The target was a DUF2190 family protein from an unclassified Mesorhizobium, or possibly one domain of it: MANGTFTVPCPAGQWTKVADGANYSSALLQVTSIGGVLAAIADSQPAAGASNGVLLSQSFVPFPLAAGDQVWCQPVGAGEATVRGIGTSV

The starting design was a 93-residue minibinder: SPLRIEEIVVERVDDLEALRARTPALVVPEDLPTRGLREVRFRFASGSRALFLFWRDERSGELRNVGMLEGVPLAHPLQIEARARRIAERALQ

The predicted pose of the binder on its target:
């Protein structure tokens, strides 16, 4: 079983995909920049202005993922955020 | 220890298709560029390996990466990624 790592810059004011259930059955995600992101599981890009999701900060949060799930992130503040993750495959 | 490093290789990626063929477990993003890529490979005493692909994001200028680690316990990927990142930052200056 192979693990993966990744870093994803997330511009303010938009949703960015950071993990995909097609690639990993679980992802551990954290924010490595100052400020946090909202992190939502969805099958496509969330609507602009959507506010659902969990707050990510510098602590790792696990996201179990079905094959159709994606994790999308949007900064909570005005600046870009960086999400770092560890993916585990089945 | 199984994480004793036996070899580190840093190279430009001239043939991304060949890299992906020898590293099928590496997950790359849809927006992966075709140039400006650096590969950092690790071989460990245990026979496990890690491979990281680094590049500069065109919009933000931040160093992005994806990594694949085979046979490496889950507790270590961030430590190994951090070392690969320092190497890649120097190579991509």
């Amino acid at each position: 079983m192979a693990n993966g790592t990744f870093t994803v810059p997330c511009p303010a004011g938009q949703w960015t995909k950071v993990a995909d259930g097609a690639n990993y059955s679980s992802a551990l995600l954290q924010v490595t920049s100052i400020g946090g992101v909202l992190a939502a599981i969805a099958d496509s890009q969330p609507a602009a202005g959507a506010s659902n999701g969990v707050l990510l900060s510098q602590s790792f949060v696990p996201f179990p993922l079905a094959a159709g799930d994606q994790v999308w992130c949007q900064p909570v503040g005005a600046g870009e955020a960086t999400v770092r993750g560890i993916g585990t495959s089945v | 220890s199984p994480l004793r490093i036996e070899e580190i290789v840093v190279e430009r990626v001239d043939d991304l298709e060949a890299l992906r063929a020898r590293t099928p477990a590496l997950v790359v993003p849809e927006d992966l560029p075709t140039r400006g890529l650096r590969e950092v490979r690790f071989r460990f005493a245990s026979g496990s390996r890690a491979l990281f692909l680094f590049w500069r994001d065109e919009r933000s200028g931040e160093l992005r990466n994806v990594g694949m680690l085979e046979g490496v316990p889950l507790a270590h990927p961030l430590q190994i990624e951090a070392r690969a990142r320092r190497i890649a930052e120097r190579a991509l200056q």

The site centered on the target's N-terminal strand. The binder's fourth strand ran alongside it, with N65, G67 and L69 making backbone hydrogen bonds to target T7, T5 and N3. From the binder's second helix, L78 packed against target F60, R84 and I86, and E81 formed a salt bridge with R84. Around the edges, binder V27 rested on target N23 and Y24, R64 on P9, and R59 on P11.

Every structure and binding outcome here was computed, and none was measured. Each round mutated the reference, meaning the best design up to that point.

The first round tried E81->Q, and the variant seemed to bind far less strongly than the reference in the prediction. It had no convincing pose on the target. Glutamine is about the size of glutamate but lacks its negative charge, so the likeliest explanation was loss of the salt bridge to target R84.

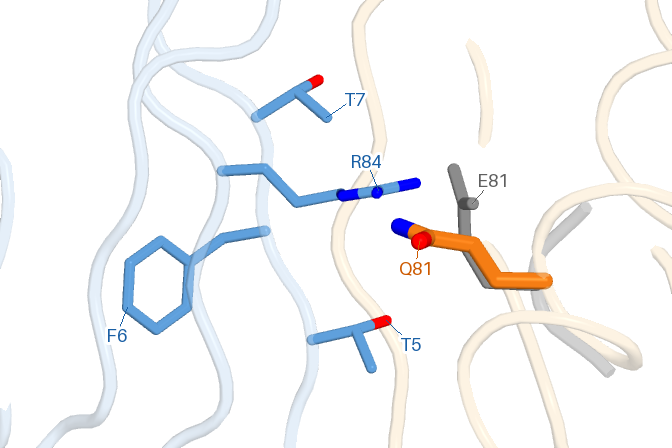
E81->Q laid onto the reference pose near target T5, F6, T7 and R84, with the old side chain gray, the new one orange and target residues blue. In every panel, a dashed line is a polar contact in that particular model; the description keeps to bonds found in a majority of the models.

For F52->W, in the binder's third strand, we'd expect much weaker binding than the reference's. F52 had only grazed target T5, and the variant could not be placed reliably. Tryptophan's larger ring system may have crowded the interface or the binder's own core.

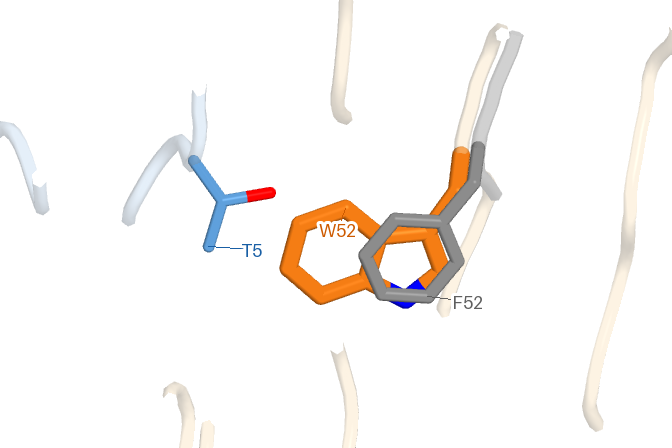
F52->W laid onto the reference pose, with target T5.

Round three combined R59->V, N65->Q and P77->Y, which were expected to weaken the complex severely. No dependable pose emerged. Valine could not keep the salt bridge from the binder's R59 loop to target E80, glutamine lengthened a side chain on the pairing strand, and tyrosine added bulk where P77 had lightly touched target N3 and T5. Any of these could have been responsible.

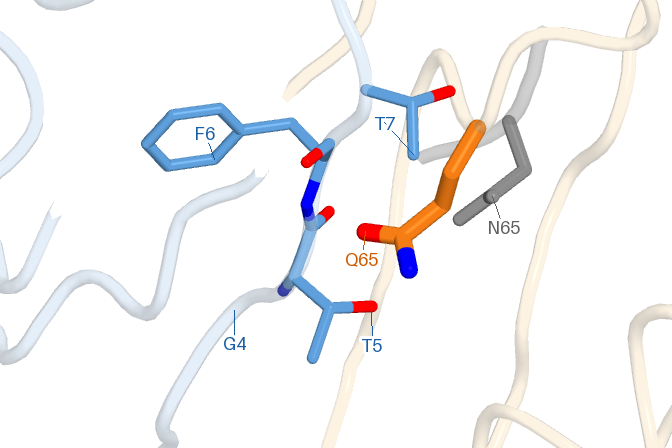
N65->Q laid onto the reference pose, beside target G4, T5, F6 and T7.

Swapped into the reference together, G67->L, L69->N and E81->T sharply impaired predicted binding and left the pose uncertain. Binder G67 and L69 had paired with target T5 and N3. Backbone bonds need no particular side chain, but a leucine needs room that a glycine does not. Threonine also removed the charge at 81, as in round one, so there was more than one suspect.

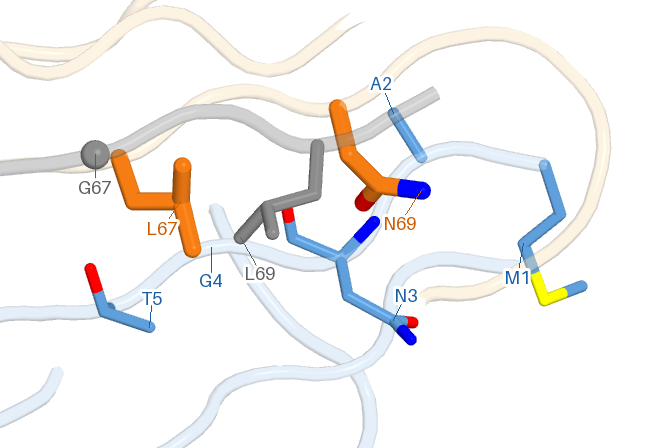
G67->L and L69->N laid onto the reference pose, along target M1 through T5.

The combination of L16->P, E30->L and H76->D was a large loss for predicted binding, again without a trustworthy pose. These binder residues sat in the first helix, a loop and the second helix, and none had touched the target consistently, so contacts did not explain the result. Proline often disrupts a helix, making damage to the fold one possibility.

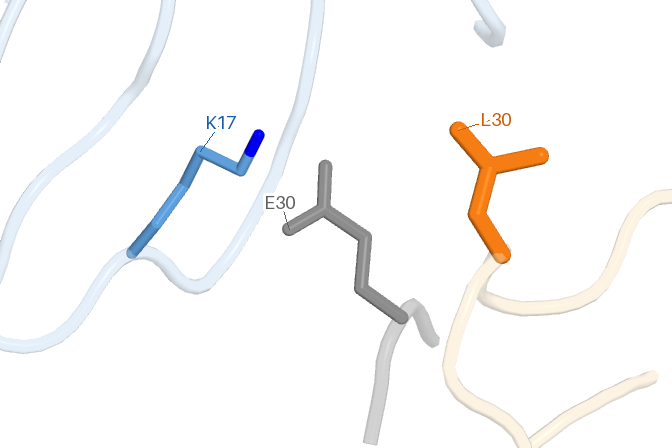
E30->L laid onto the reference pose, with target K17.

Against the reference, P77->N roughly tied on predicted affinity. Where proline had brushed target N3 and T5, asparagine hydrogen-bonded to N3, and binder L74 gained packing on target I86. The new bond may have done little more than replace bonds to water. The mutation was not kept.

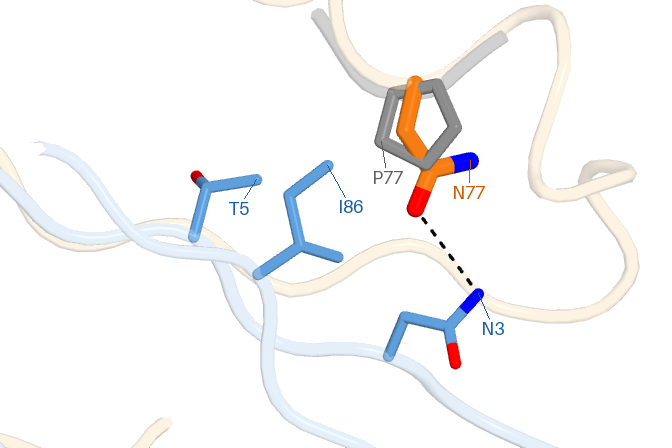
P77->N with target N3, T5 and I86.

Next came L78->F, which seemed to bind more strongly than the reference in the model. Leucine had packed on target F60, R84 and I86. Phenylalanine kept those partners and also reached T5 and G85, suggesting that a broad, flat ring covered this patch better. Binder N65 lost its backbone bonds to target T7, but the variant still became the reference.

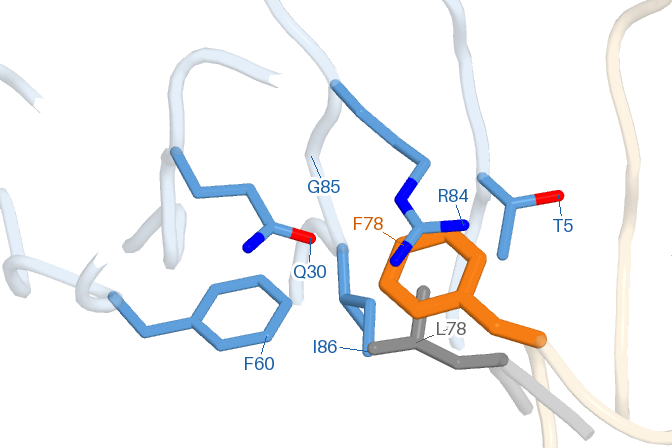
L78->F among target T5, Q30, F60, R84, G85 and I86.

For L74->A, also in the second helix, we'd expect weaker binding than the new reference's. Leucine had lightly touched target N3, L28 and I86, whereas alanine only grazed I86. Binder N65 recovered its bonds to target T7, yet that did not compensate. Even loose nonpolar cover appeared to be worth something here.

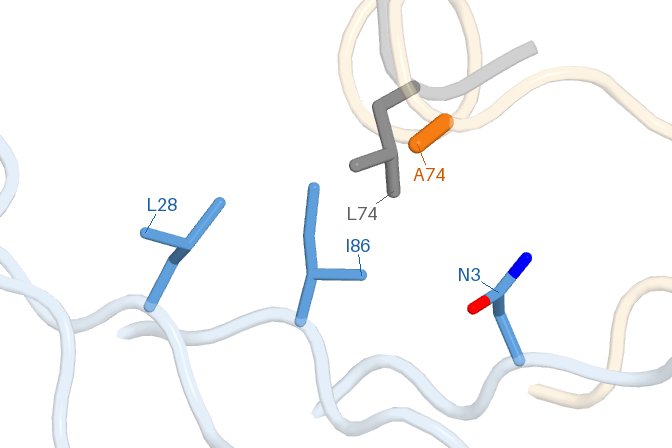
L74->A with target N3, L28 and I86.

Round nine made N65->S, L74->A and P77->A, a set expected to weaken the complex greatly. In the reference, N65 barely reached target F6 and T7, and P77 packed on I86. The variant had no reliable pose. L74->A had already hurt alone, and shrinking its helix neighbor too may have left I86 poorly covered, but the effects could not be separated.

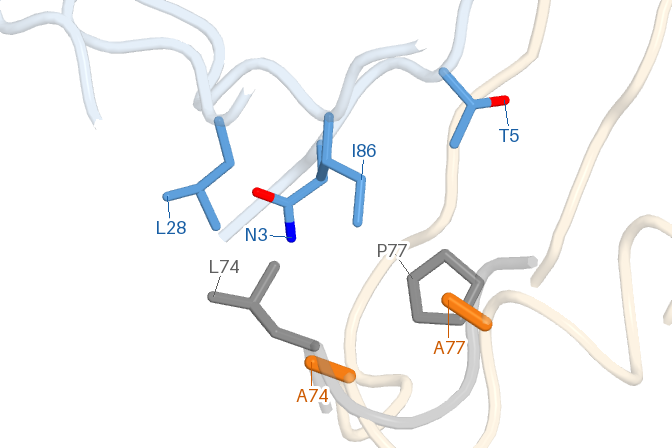
L74->A and P77->A laid onto the reference pose, near target N3, T5, L28 and I86.

Introduced into the binder's third strand, L51->S impaired predicted binding. Neither leucine nor serine made steady contact with the target, so the interface offered no explanation. A small polar side chain may have supported the binder's fold less well.

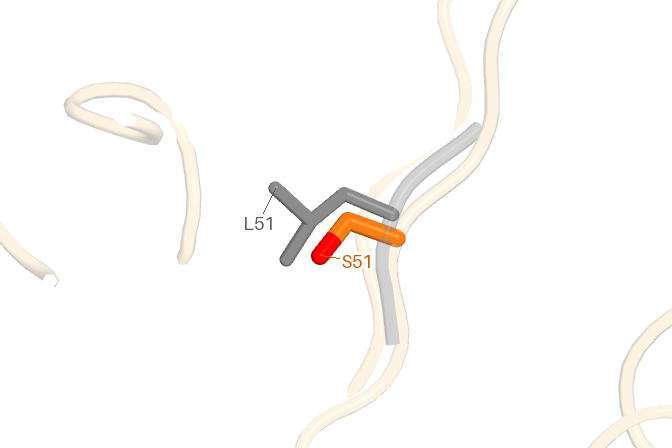
L51->S, with no target residue close enough to be drawn.

Making F52->W, V66->I and F78->L together was a heavy loss for predicted binding, with no credible pose. The set gave up the ring that spread across target T5, F60, R84, G85 and I86, and repeated the tryptophan from round two. It also enlarged binder V66, which had just touched target T5 and F6. The result fit the earlier rounds but said little about isoleucine itself.

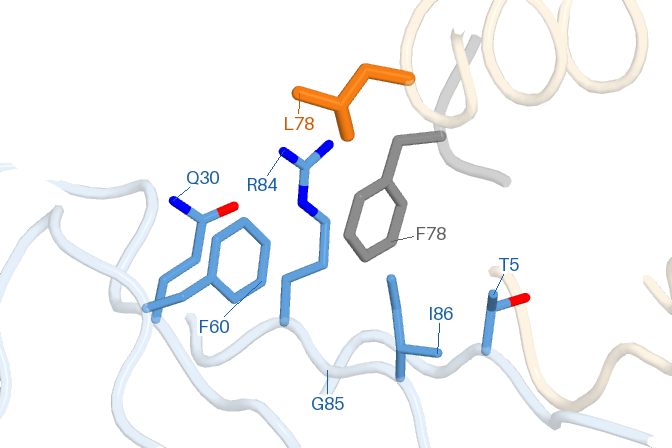
F78->L laid onto the reference pose, among target T5, Q30, F60, R84, G85 and I86.

Against the reference, E62->Y lost badly on predicted affinity. The glutamate, on the binder's fourth strand, had no steady target contact in this reference. Tyrosine packed on target P9 and T82, while binder F78 lost its packing on T5. A shift in how the binder sat was possible, but these contacts did not account for so large a drop.

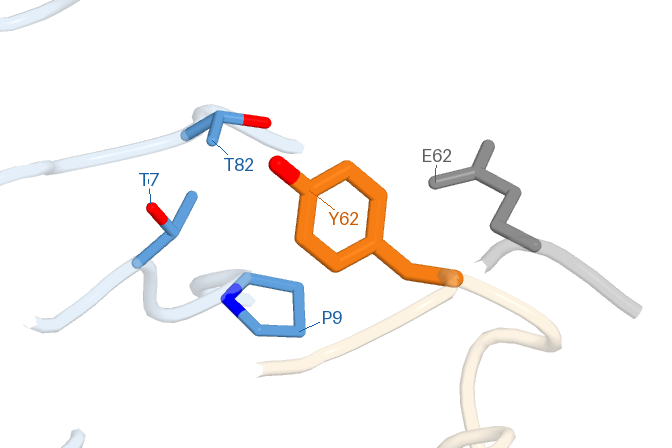
E62->Y with target T7, P9 and T82.

The L69->Y variant seemed, by prediction, to bind far less strongly than the reference. Tyrosine kept the backbone bond to target N3 and added packing on T5, so the contacts gave no clear cause. The bulky ring may have fit awkwardly beside the paired strands. More contact did not necessarily mean a better fit.

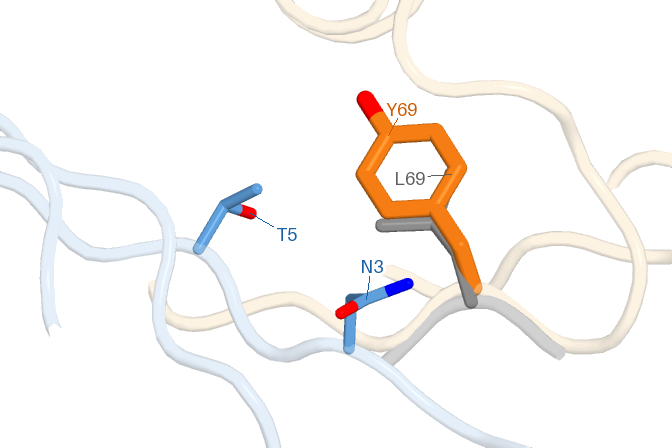
L69->Y with target N3 and T5.

For E70->W, G71->R and L74->I together, we'd expect far weaker binding than the reference's. Binder E70 had packed on target A2, and G71, in the following loop, had made a backbone bond to M1. The variant found no dependable pose. Added bulk at the target's N-terminus, loss of glycine's flexibility or the altered branching at 74 could each have contributed.

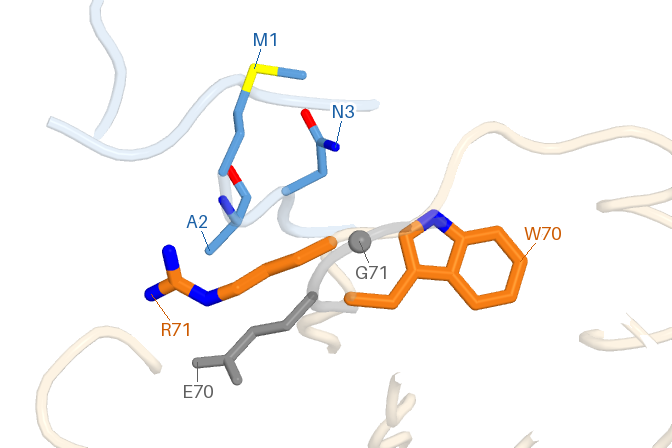
E70->W and G71->R laid onto the reference pose, near target M1, A2 and N3.

In round fifteen, L74->M was expected to weaken the complex. Methionine packed on target N3 and I86, which leucine had only brushed, though it no longer touched L28. Binder N65 also regained its bonds to target T7. With both alanine and methionine faring worse, leucine's particular shape may have mattered more than how closely the side chain packed.

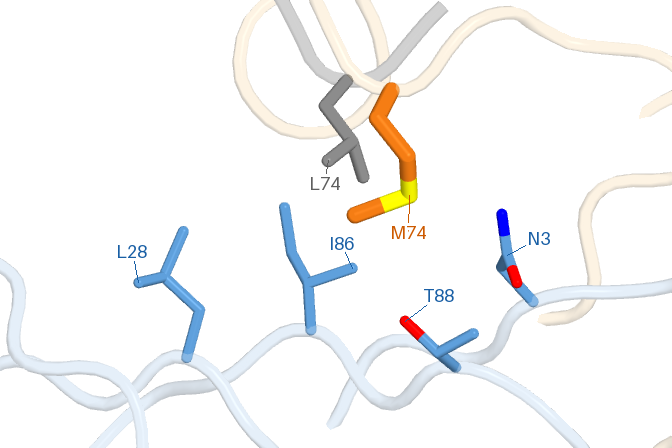
L74->M with target N3, L28, I86 and T88.

Swapped into the reference alone, N65->S boosted predicted binding. Asparagine had been barely touching target F6 and T7, and serine restored the backbone bonds to T7. Binder R59 again packed on target P11, and E62 hydrogen-bonded to T82. The shorter side chain probably let this end of the strand settle against the target. This variant, carrying both L78->F and N65->S, became the reference.

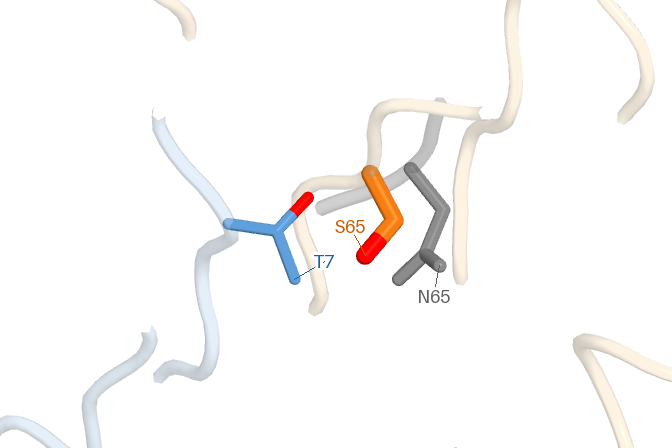
N65->S beside target T7.

Adding E62->Y, L63->V and P77->A was a gain for predicted binding, and all three were kept. Binder E62 had hydrogen-bonded to target T82 but sat near the like charge of E80. Tyrosine removed that repulsion and packed on P9 and T82. V63 grazed target T7 as leucine had, and A77 still packed on I86. Elsewhere, binder L74 gained packing on target T88 and R85 gained a hydrogen bond to T7, while V72 lost a backbone bond to N3.

No single mutation could take the credit. E62->Y had made the same contacts in round twelve and fared much worse, so its value apparently depended on its companions, perhaps S65, V63 or A77.

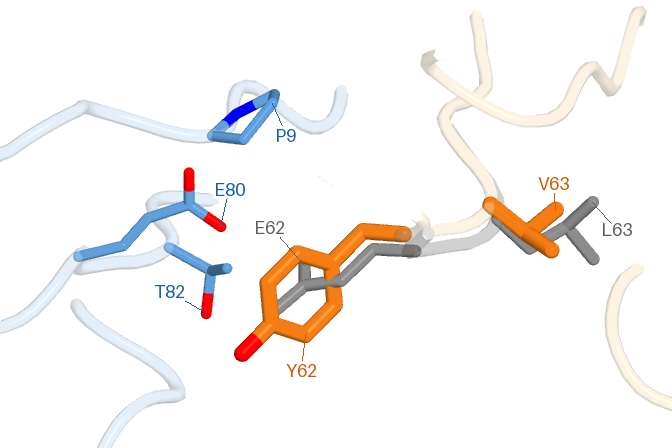
E62->Y and L63->V with target P9, E80 and T82.

That variant was the best overall, with a confidently modelled interface and far better predicted binding than the start. It carried E62->Y, L63->V, N65->S, P77->A and L78->F: SPLRIEEIVVERVDDLEALRARTPALVVPEDLPTRGLREVRFRFASGSRALFLFWRDERSGYVRSVGMLEGVPLAHAFQIEARARRIAERALQ

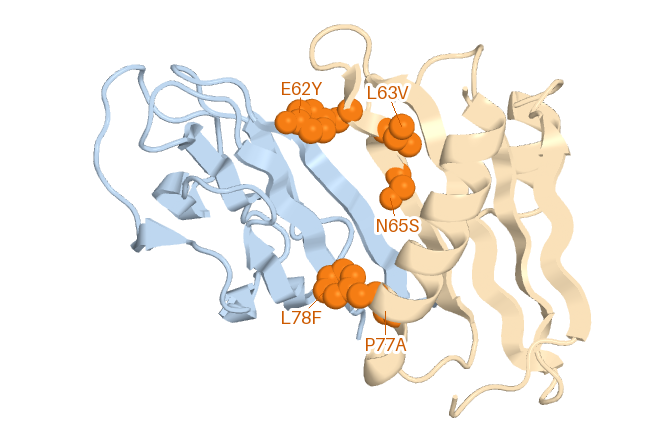
The whole final complex, with the target pale blue, the binder pale orange and the side chains that differ from the start as orange spheres.

For this target, the predictions favored a binder strand paired with target T7, T5 and N3 through positions 65, 67 and 69. Serine was preferred to asparagine at 65, and leucine to tyrosine at 69. Glycine stayed at 67, though it was never replaced alone. On the helix, they favored phenylalanine at 78 against target F60, R84, G85 and I86, leucine at 74 near N3 and T88, and a negative charge at 81, which faced R84 in the starting design.

Around that center, the best design covered target P9 with D57, Y62 and R64, set A77 on I86, bonded R85 to T7 and kept V27 on N23 and Y24. Tyrosine at 62 and alanine at 77 were favored only in that combination. The predictions argued against neutralizing E81, enlarging F52 or L69, and replacing L74 or the noncontacting L51. They also warned against judging a mutation by its new contacts alone.